Redesigning a nanobody against an SCP2 domain-containing protein

The target is an SCP2 domain-containing protein from Pentapetalae, a group of flowering plants; the sequence may represent just one domain. The site combines helices, strands and loops, mixing hydrophobic and polar side chains.

Target sequence: MAENSTTQLKSDAIFDQMKLHLSTDDSKELIKKIGLVYQINIVPKKIRFSEKVYVVDLKKGKTKEGSYEDGKPDATFLFTDADFVKIATEKMNP

Starting nanobody: EVQLVESGGGVVQPGRSLRLSCAASGFTFSTYSMHWVRQAPGKGLEWIGNIFIGGITNYNPSLKSLVTISRDDSTNTLYLQMNSLRAEDTAIYYCARGSPLLFFAGHRDAFDSWGKGTLVTVSS

Structure prediction before any mutation:
């Protein structure tokens, strides 16, 4: 019997959105322009909850949950859940 | 071609409610995050909130009690419900298409397409 027991973060929806965008043809030019692999570590705001780790691989156009296992990522970020949501969604250019 | 067309604006009395719509075309609506932004006269842009896939919303904390964002992926339509309108809610209201991938591209905001806006005037 499988049980899904991982912490649920608001950032999960952001990574789901990235996955969907990466599945479309209109992301191809963006992927080519960036061409980097990012590891994103998301820390829950409270208490000793386990962090979640995501890879956004803009060389291959993929995301996954877990650490990057094919070498070193080109960048590693550490965010709280709330801060990643703000950075990825709320920025404005007035 | 990507098009975002806002509607539902107009003159409304203080204390009333108003629902704005944004009709989207030219892209797969369900795969993008959608946002509402407003600009009051003489002011900068103010982010209202967004909605991701699965109906997950985030709001500007200062507006959270006054607004509700929803989407209908079957009709490619984004909605903004505003309640208890005040004169300071007078603004041009824009919808915008976004993606979190824009963060990695060095974009200064999370949006790549905007509508022309719809004017809401709250006046007695």
């Amino acid at each position: 019997m499988a049980e899904n027991s991982t912490t649920q973060l608001k950032s999960d929806a952001i990574f789901d959105q990235m996955k969907l965008h990466l599945s479309t043809d209109d992301s191809k030019e963006l992927i080519k322009k960036i061409g980097l692999v990012y590891q994103i570590n998301i820390v829950p705001k409270k208490i000793r909850f386990s962090e979640k780790v995501y890879v956004v691989d803009l060389k291959k156009g993929k995301t996954k949950e877990g650490s990057y296992e094919d070498g070193k990522p080109d960048a590693t970020f550490l965010f709280t859940d709330a801060d990643f949501v703000k950075i990825a969604t709320e920025k404005m250019n007035p | 071609e990507v098009q975002l067309v806002e509607s539902g604006g107009g003159v409304v009395q203080p204390g009333r409610s108003l629902r704005l719509s944004c009709a989207a075309s030219g892209f797969t609506f369900s795969t993008y995050s959608m946002h509402w932004v407003r600009q009051a006269p003489g002011k900068g842009l103010e982010w209202i909130g967004n909605i991701f896939i699965g109906g997950i919303t985030n709001y500007n904390p200062s507006l959270k009690s006054l607004v509700t964002i929803s989407r209908d992926d079957s009709t490619n339509t984004l909605y903004l419900q505003m309640n208890s309108l005040r004169a300071e809610d007078t603004a041009i209201y824009y919808c915008a298409r976004g993606s979190p991938l824009l963060f990695f591209a060095g974009h200064r905001d999370a949006f790549d397409s905007w509508g022309k806006g719809t004017l809401v005037t709250v006046s007695s």

Numbering is sequential along each chain, without an antibody scheme. All structures and binding effects here, however plausible, are computed predictions and have not been measured. Each round makes replacements in the incumbent, the best binder so far, within its binding loops CDR1, CDR2 and CDR3.

Problem: What does p.Pro100Leu + p.Leu101Phe do in CDR3?

Solution: Computed binding goes down sharply. In the incumbent, Pro100 rests against target Ile14, Gln17 and Met18, and Leu101 against target Met18, His21, Leu22 and Leu30. The variant has no reliable pose, and neither replacement can be blamed alone.

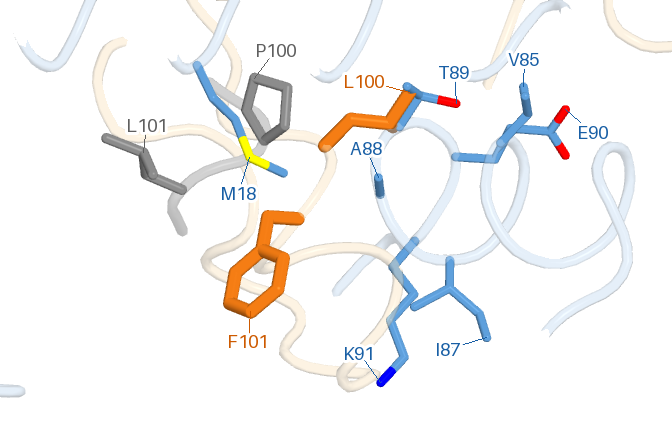
Replacements p.Pro100Leu + p.Leu101Phe overlaid on the earlier pose near target Met18 and Ala88, with old side chains gray, new ones orange and target residues blue. These views use one predicted model apiece and draw its polar contacts as dashes; the text follows the consensus of the predictions, so the two can differ.

Problem: How does CDR3 take p.Phe104Asp + p.Asp109Ser?

Solution: The modelled interface deteriorates badly, leaving placement uncertain. Binder Phe104 ordinarily nestles among target Met18, Tyr38, Ile40, Val56 and Leu58, while binder Asp109 meets target Met92 and Asn93. Burying a charge in the phenylalanine's hydrophobic pocket is probably costly.

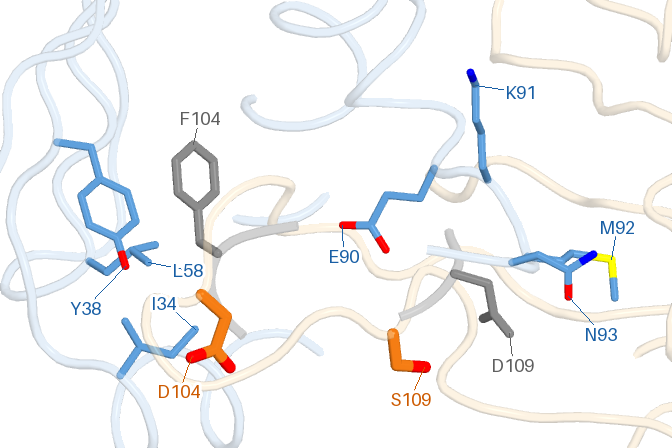
Replacements p.Phe104Asp + p.Asp109Ser near target Tyr38, Leu58 and Met92.

Problem: What follows from p.Tyr32Trp + p.Leu101Tyr, in CDR1 and CDR3?

Solution: The variant is predicted to bind much more weakly, with no dependable pose. Binder Tyr32 touches target His21 and hydrogen-bonds to target Asp26. Tryptophan lacks its hydroxyl, while tyrosine at 101 may crowd the leucine's mostly hydrophobic niche.

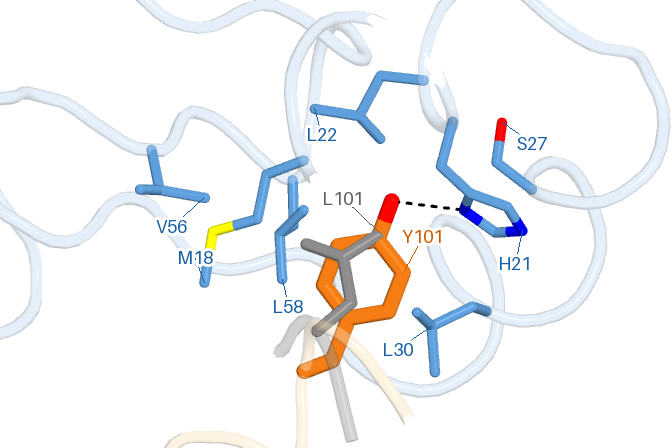
Replacement p.Leu101Tyr near target His21, Leu22 and Leu30.

Problem: What about p.Phe52Pro + p.Thr57Glu + p.Leu101Phe + p.Arg108Gly, across CDR2 and CDR3?

Solution: Computed binding falls steeply, and the new contacts are unresolved. Binder Thr57 and Arg108 have little contact to lose. Likelier causes are enlarging Leu101 or removing the Phe52 ring, which covers target Ile14, Gln17 and Thr89.

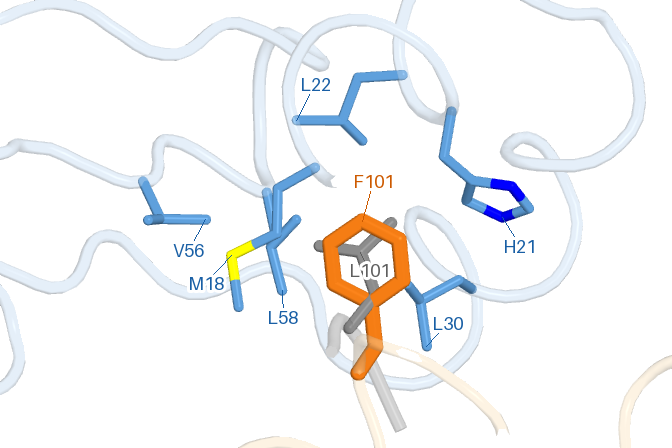
Replacement p.Leu101Phe near target Met18, Leu22 and Leu30.

Problem: How does p.Tyr32Trp + p.Ser33Leu + p.Pro100Leu + p.Phe111Tyr fare in CDR1 and CDR3?

Solution: The modelled interface deteriorates greatly. The original residues reach target Asp26, Gln17, Met18 and Met92, among others. With changes so widespread and no trustworthy pose, the cause stays open.

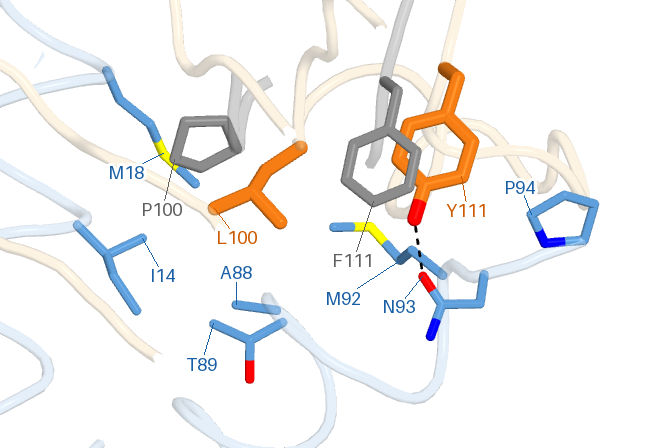
Replacements p.Pro100Leu + p.Phe111Tyr near target Met18, Ala88 and Met92.

Problem: What happens with p.His35Gln + p.Arg108Ser, in CDR1 and CDR3?

Solution: Computed binding goes down, and placement becomes uncertain. Binder His35 leans on target Thr89, whereas Arg108 only grazes the target's Lys91 to Asn93 stretch, so losing the histidine ring may matter more.

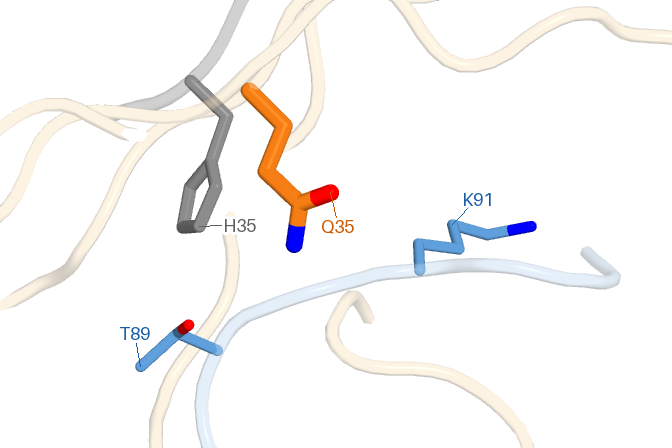
Replacement p.His35Gln near target Thr89 and Lys91.

Problem: How does CDR3 respond to p.Pro100Gly + p.Phe104Glu?

Solution: Far weaker binding is predicted, without a settled pose. Glycine removes the side chain lying against target Met18 and may loosen the loop, while glutamate presumably suits the hydrophobic pocket no better than aspartate.

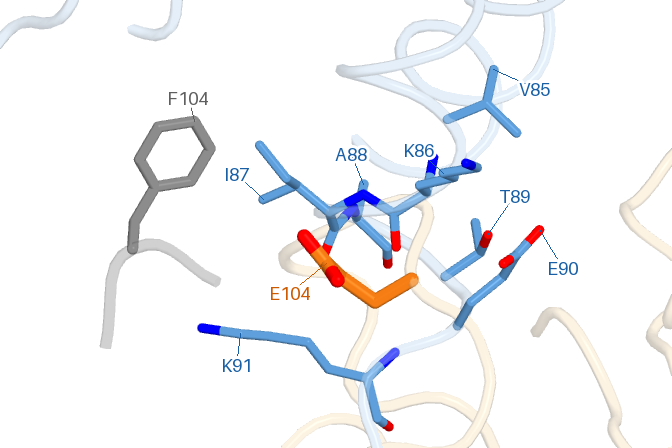
Replacement p.Phe104Glu overlaid on the earlier pose, with target Val85 through Lys91.

Problem: Where does p.Pro100Tyr + p.Leu101Phe lead?

Solution: Computed binding goes down a long way, and the binder cannot be placed reliably. Both original CDR3 residues press against target Met18, where adjacent aromatic rings may be too bulky.

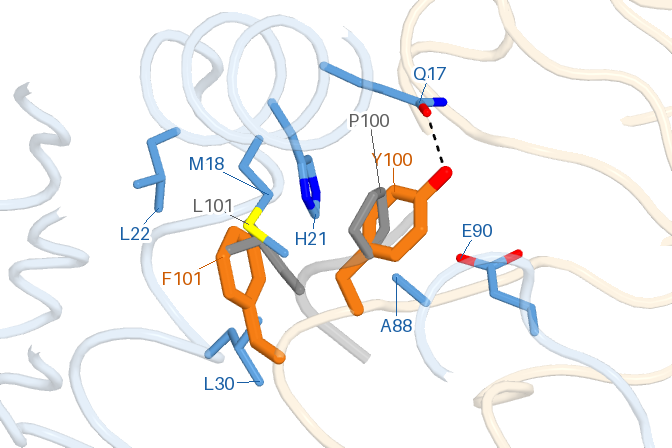
Replacements p.Pro100Tyr + p.Leu101Phe near target Gln17, Met18 and His21.

Problem: What comes of p.Phe103Leu + p.Arg108Phe, also in CDR3?

Solution: The modelled interface deteriorates severely. Binder Phe103 originally contacts target Ile87. Leucine may fill that space less well, or the ring at 108 may disturb the loop; no reliable pose distinguishes these possibilities.

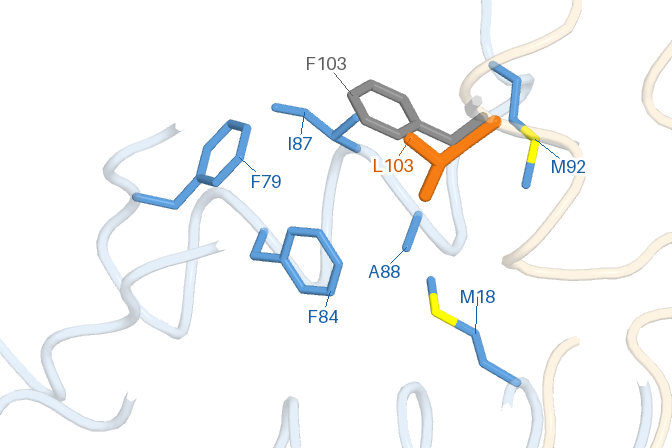
Replacement p.Phe103Leu near target Phe79, Phe84 and Ile87.

Problem: What is the effect of p.Ser33Asp + p.Arg108Ala, in CDR1 and CDR3?

Solution: This variant is predicted to bind more weakly, in an uncertain orientation. Binder Ser33 makes a backbone hydrogen bond to target Gln17, and a charge may be awkward there. Losing the peripheral arginine could also contribute.

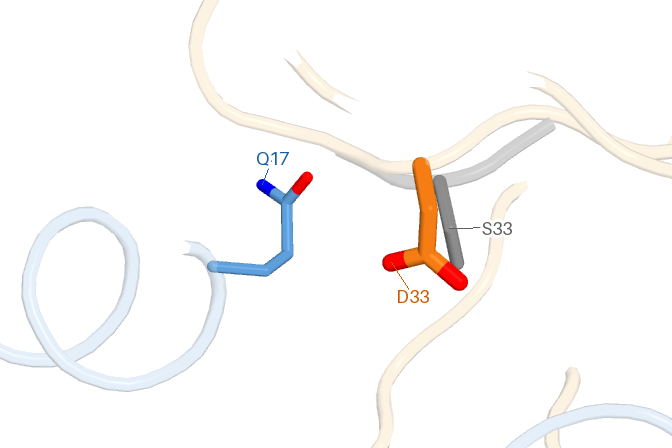
Replacement p.Ser33Asp beside target Gln17.

Problem: What does p.Ser99Ala + p.Phe104Met do in CDR3?

Solution: Computed binding drops heavily, with no clear pose. Alanine cannot reproduce the serine's hydrogen bond to target His21. Methionine is hydrophobic, but may fill the pocket around target Tyr38 less snugly than a flat ring.

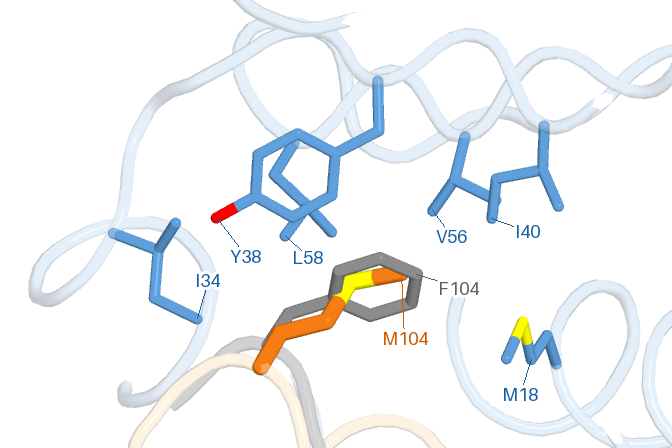
Replacement p.Phe104Met among target Met18, Tyr38 and Val56.

Problem: How about p.Thr31Tyr + p.Phe104Gln, in CDR1 and CDR3?

Solution: The modelled interface deteriorates markedly, leaving the new contacts unknown. Binder Thr31 touches target Leu20 and makes a backbone hydrogen bond to target Gln17. Tyrosine might crowd that spot, while glutamine's polar amide probably suits the hydrophobic pocket poorly.

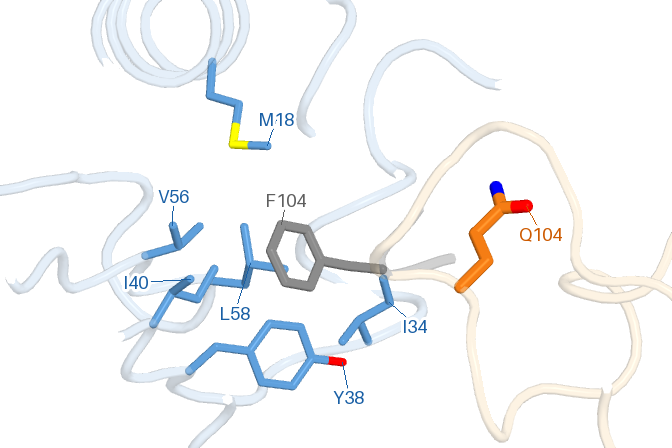
Replacement p.Phe104Gln among target Tyr38, Ile40 and Leu58.

Problem: What happens when CDR3 receives p.Phe104Trp + p.Phe111Tyr?

Solution: The design is predicted to bind far more weakly, although both positions stay aromatic. Tryptophan may overfill the pocket, and tyrosine adds a hydroxyl beside target Met92. Without a dependable pose, either explanation is tentative.

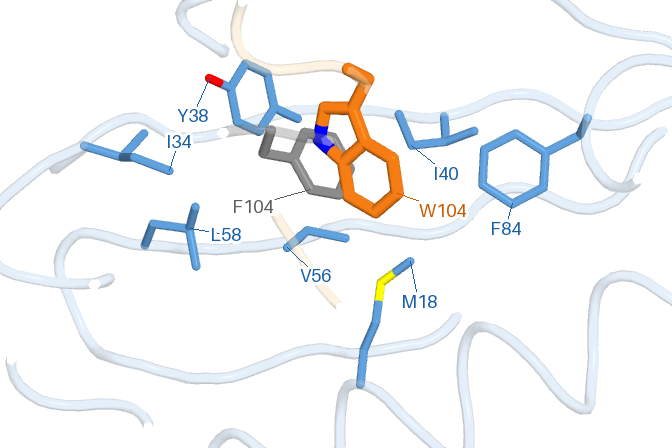
Replacement p.Phe104Trp among target Met18, Ile40 and Phe84.

Problem: How does p.Ser33Ile + p.Phe111Tyr fare in CDR1 and CDR3?

Solution: Computed binding goes up, and this becomes the incumbent. Binder Ile33 lies against target Gln17 in place of the earlier backbone hydrogen bond. Binder Tyr111 trades target Met92 for Lys91, touching it and hydrogen-bonding to its backbone, plausibly through the added hydroxyl. Elsewhere, binder Thr28 gains hydrogen bonding to target Asp26, while CDR2 loses some packing.

Neither replacement earns sole credit, but tyrosine is evidently acceptable at 111, casting suspicion on the previous round's tryptophan.

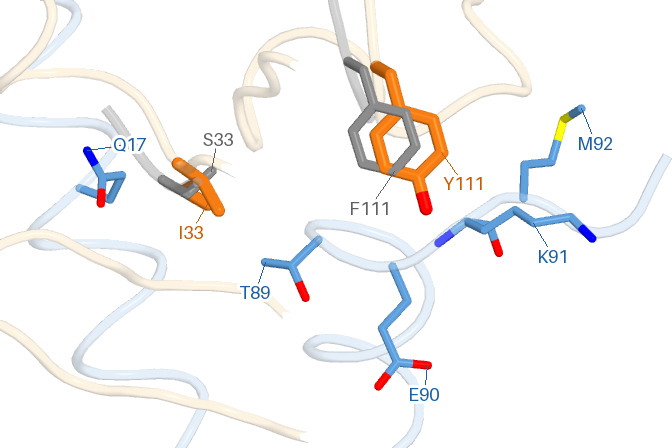
Replacements p.Ser33Ile + p.Phe111Tyr near target Gln17, Lys91 and Met92.

Problem: What does p.Pro100Leu + p.Arg108Tyr do to this incumbent's CDR3?

Solution: The modelled interface deteriorates sharply, and placement is again doubtful. Binder Pro100 still meets target Ile14, Gln17 and Met18, while Arg108 has no consistent partner. Loop shape may suffer, but the contacts do not settle the cause.

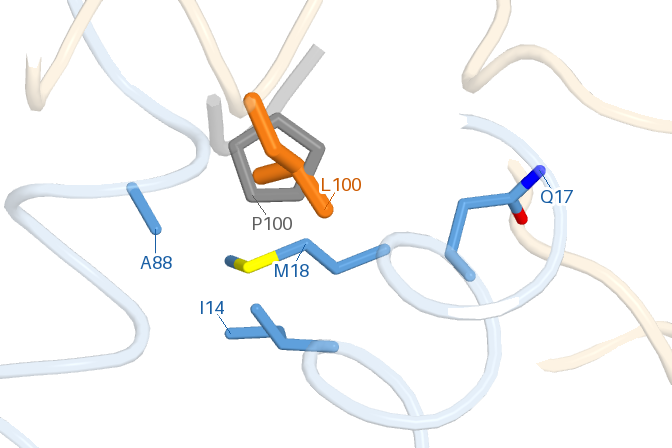
Replacement p.Pro100Leu near target Ile14, Met18 and Ala88.

Problem: What follows from p.Ile53Gln + p.Asn58Gln + p.Ser99Asn + p.Asp109Gly, across CDR2 and CDR3?

Solution: The variant is predicted to bind more tightly, and all four replacements carry forward. Binder Gln53 keeps the backbone hydrogen bond to target Gln17 and contact with target Leu20, but leaves target Asp16. Binder Asn99 loses the serine's hydrogen bond to target His21, and binder Gln58 and Gly109 only brush the surface.

Meanwhile, binder Thr31 gains a hydrogen bond to target His21, and binder Ser30 a backbone one to target Gln17. The replaced residues' own contacts do not explain the gain, which may be indirect.

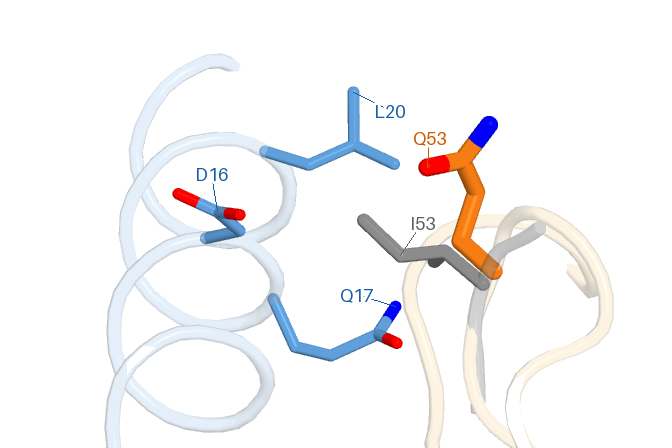
Replacement p.Ile53Gln near target Asp16, Gln17 and Leu20.

Problem: What about p.Ser30Met + p.Phe103Trp, in CDR1 and CDR3?

Solution: Computed binding is essentially unchanged, so the incumbent stays. Binder Met30 retains the backbone hydrogen bond to target Gln17, which needs no particular side chain. Binder Trp103 meets target Phe77, Phe79, Phe84 and Ile87 just as phenylalanine does, suggesting room for either ring.

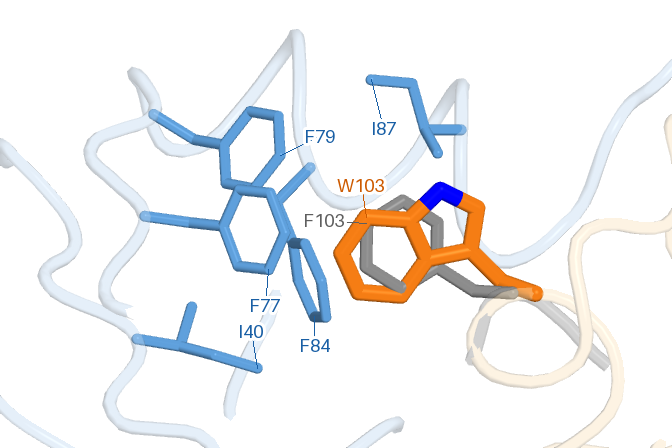
Replacement p.Phe103Trp among target Phe77, Phe79, Phe84 and Ile87.

Problem: How does CDR3 take p.Gly98Asn + p.Pro100Leu?

Solution: The modelled interface improves, and both replacements join the incumbent. Where glycine has no stable contact, binder Asn98 hydrogen-bonds to the backbone of target Ala88. Binder Leu100 keeps target Gln17 and Met18 while exchanging His21 for Ala88. Binder Leu101 now reaches target Leu58, although the recently gained hydrogen bonds from binder Ser30 and Thr31 disappear.

Leucine at 100 also appears in three losing variants, so its value seems to depend on its surroundings, perhaps including Asn98.

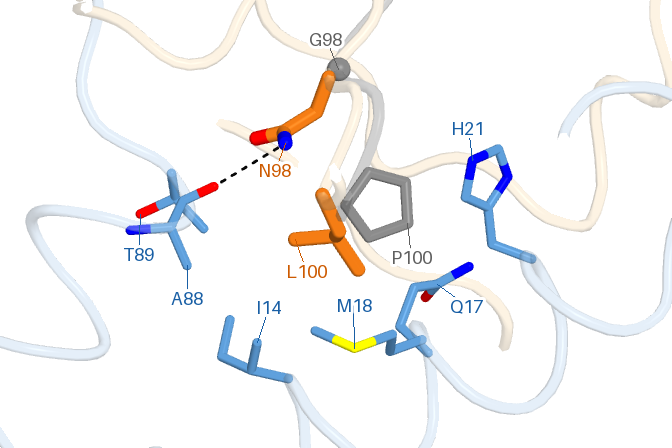
Replacements p.Gly98Asn + p.Pro100Leu near target Gln17, Met18 and Ala88.

Problem: What comes of p.Thr28Leu + p.Gln58Arg + p.Asn98Glu + p.Phe103Val, across all three loops?

Solution: Computed binding goes down steeply, and the nanobody adopts a different pose. Binder Leu28 loses the hydrogen bonding to target Asp26, and Glu98 the bond to target Ala88. Binder Val103 leaves the aromatic patch for target Leu30. A new hydrogen bond from binder Arg58 to the backbone of target Ile34 apparently cannot compensate.

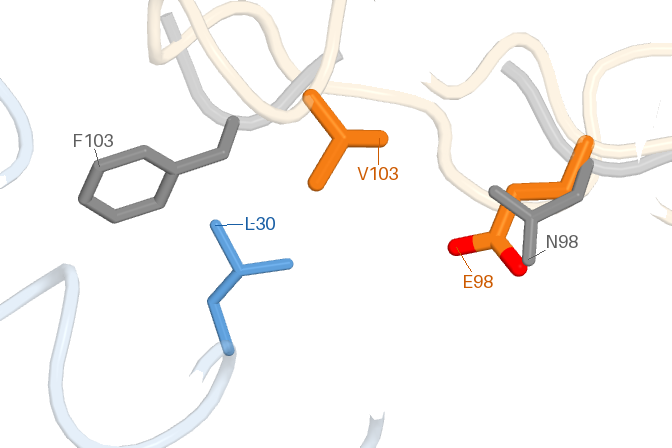
Replacements p.Asn98Glu + p.Phe103Val with target Leu30, the old binder overlaid on the new pose.

The best design comes from round 18 and carries p.Ser33Ile + p.Ile53Gln + p.Asn58Gln + p.Gly98Asn + p.Ser99Asn + p.Pro100Leu + p.Asp109Gly + p.Phe111Tyr. It is predicted to bind far more tightly than the starting nanobody, with a confidently modelled interface.

Final nanobody: EVQLVESGGGVVQPGRSLRLSCAASGFTFSTYIMHWVRQAPGKGLEWIGNIFQGGITQYNPSLKSLVTISRDDSTNTLYLQMNSLRAEDTAIYYCARNNLLLFFAGHRGAYDSWGKGTLVTVSS

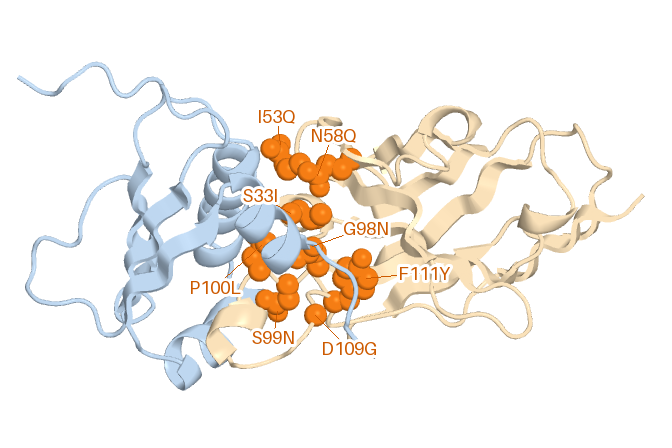
The final complex, with the target pale blue, the binder pale orange and side chains that differ from the start as orange spheres.

The predictions favor a hydrophobic CDR3 core: binder Phe104 in the pocket of target Met18, Tyr38, Ile40, Val56 and Leu58, an aromatic ring at 103 against target Phe77, Phe79 and Ile87, and leucine at 101 beside target Leu22 and Leu30. Binder Leu100 is favored in company with Asn98, which bonds to the backbone of target Ala88.

Around that core, they favor hydrogen-bonding side chains at binder 28 and 32 facing target Asp26, backbone bonds from binder 31 and 53 to target Gln17, and packing from binder Ile33, His35, Phe52 and Tyr111. Although every variant combines replacements, the predictions argue against aromatic rings at 101, smaller aliphatic side chains at 103, and any tested substitute for Phe104, whether charged, polar, flexible or larger.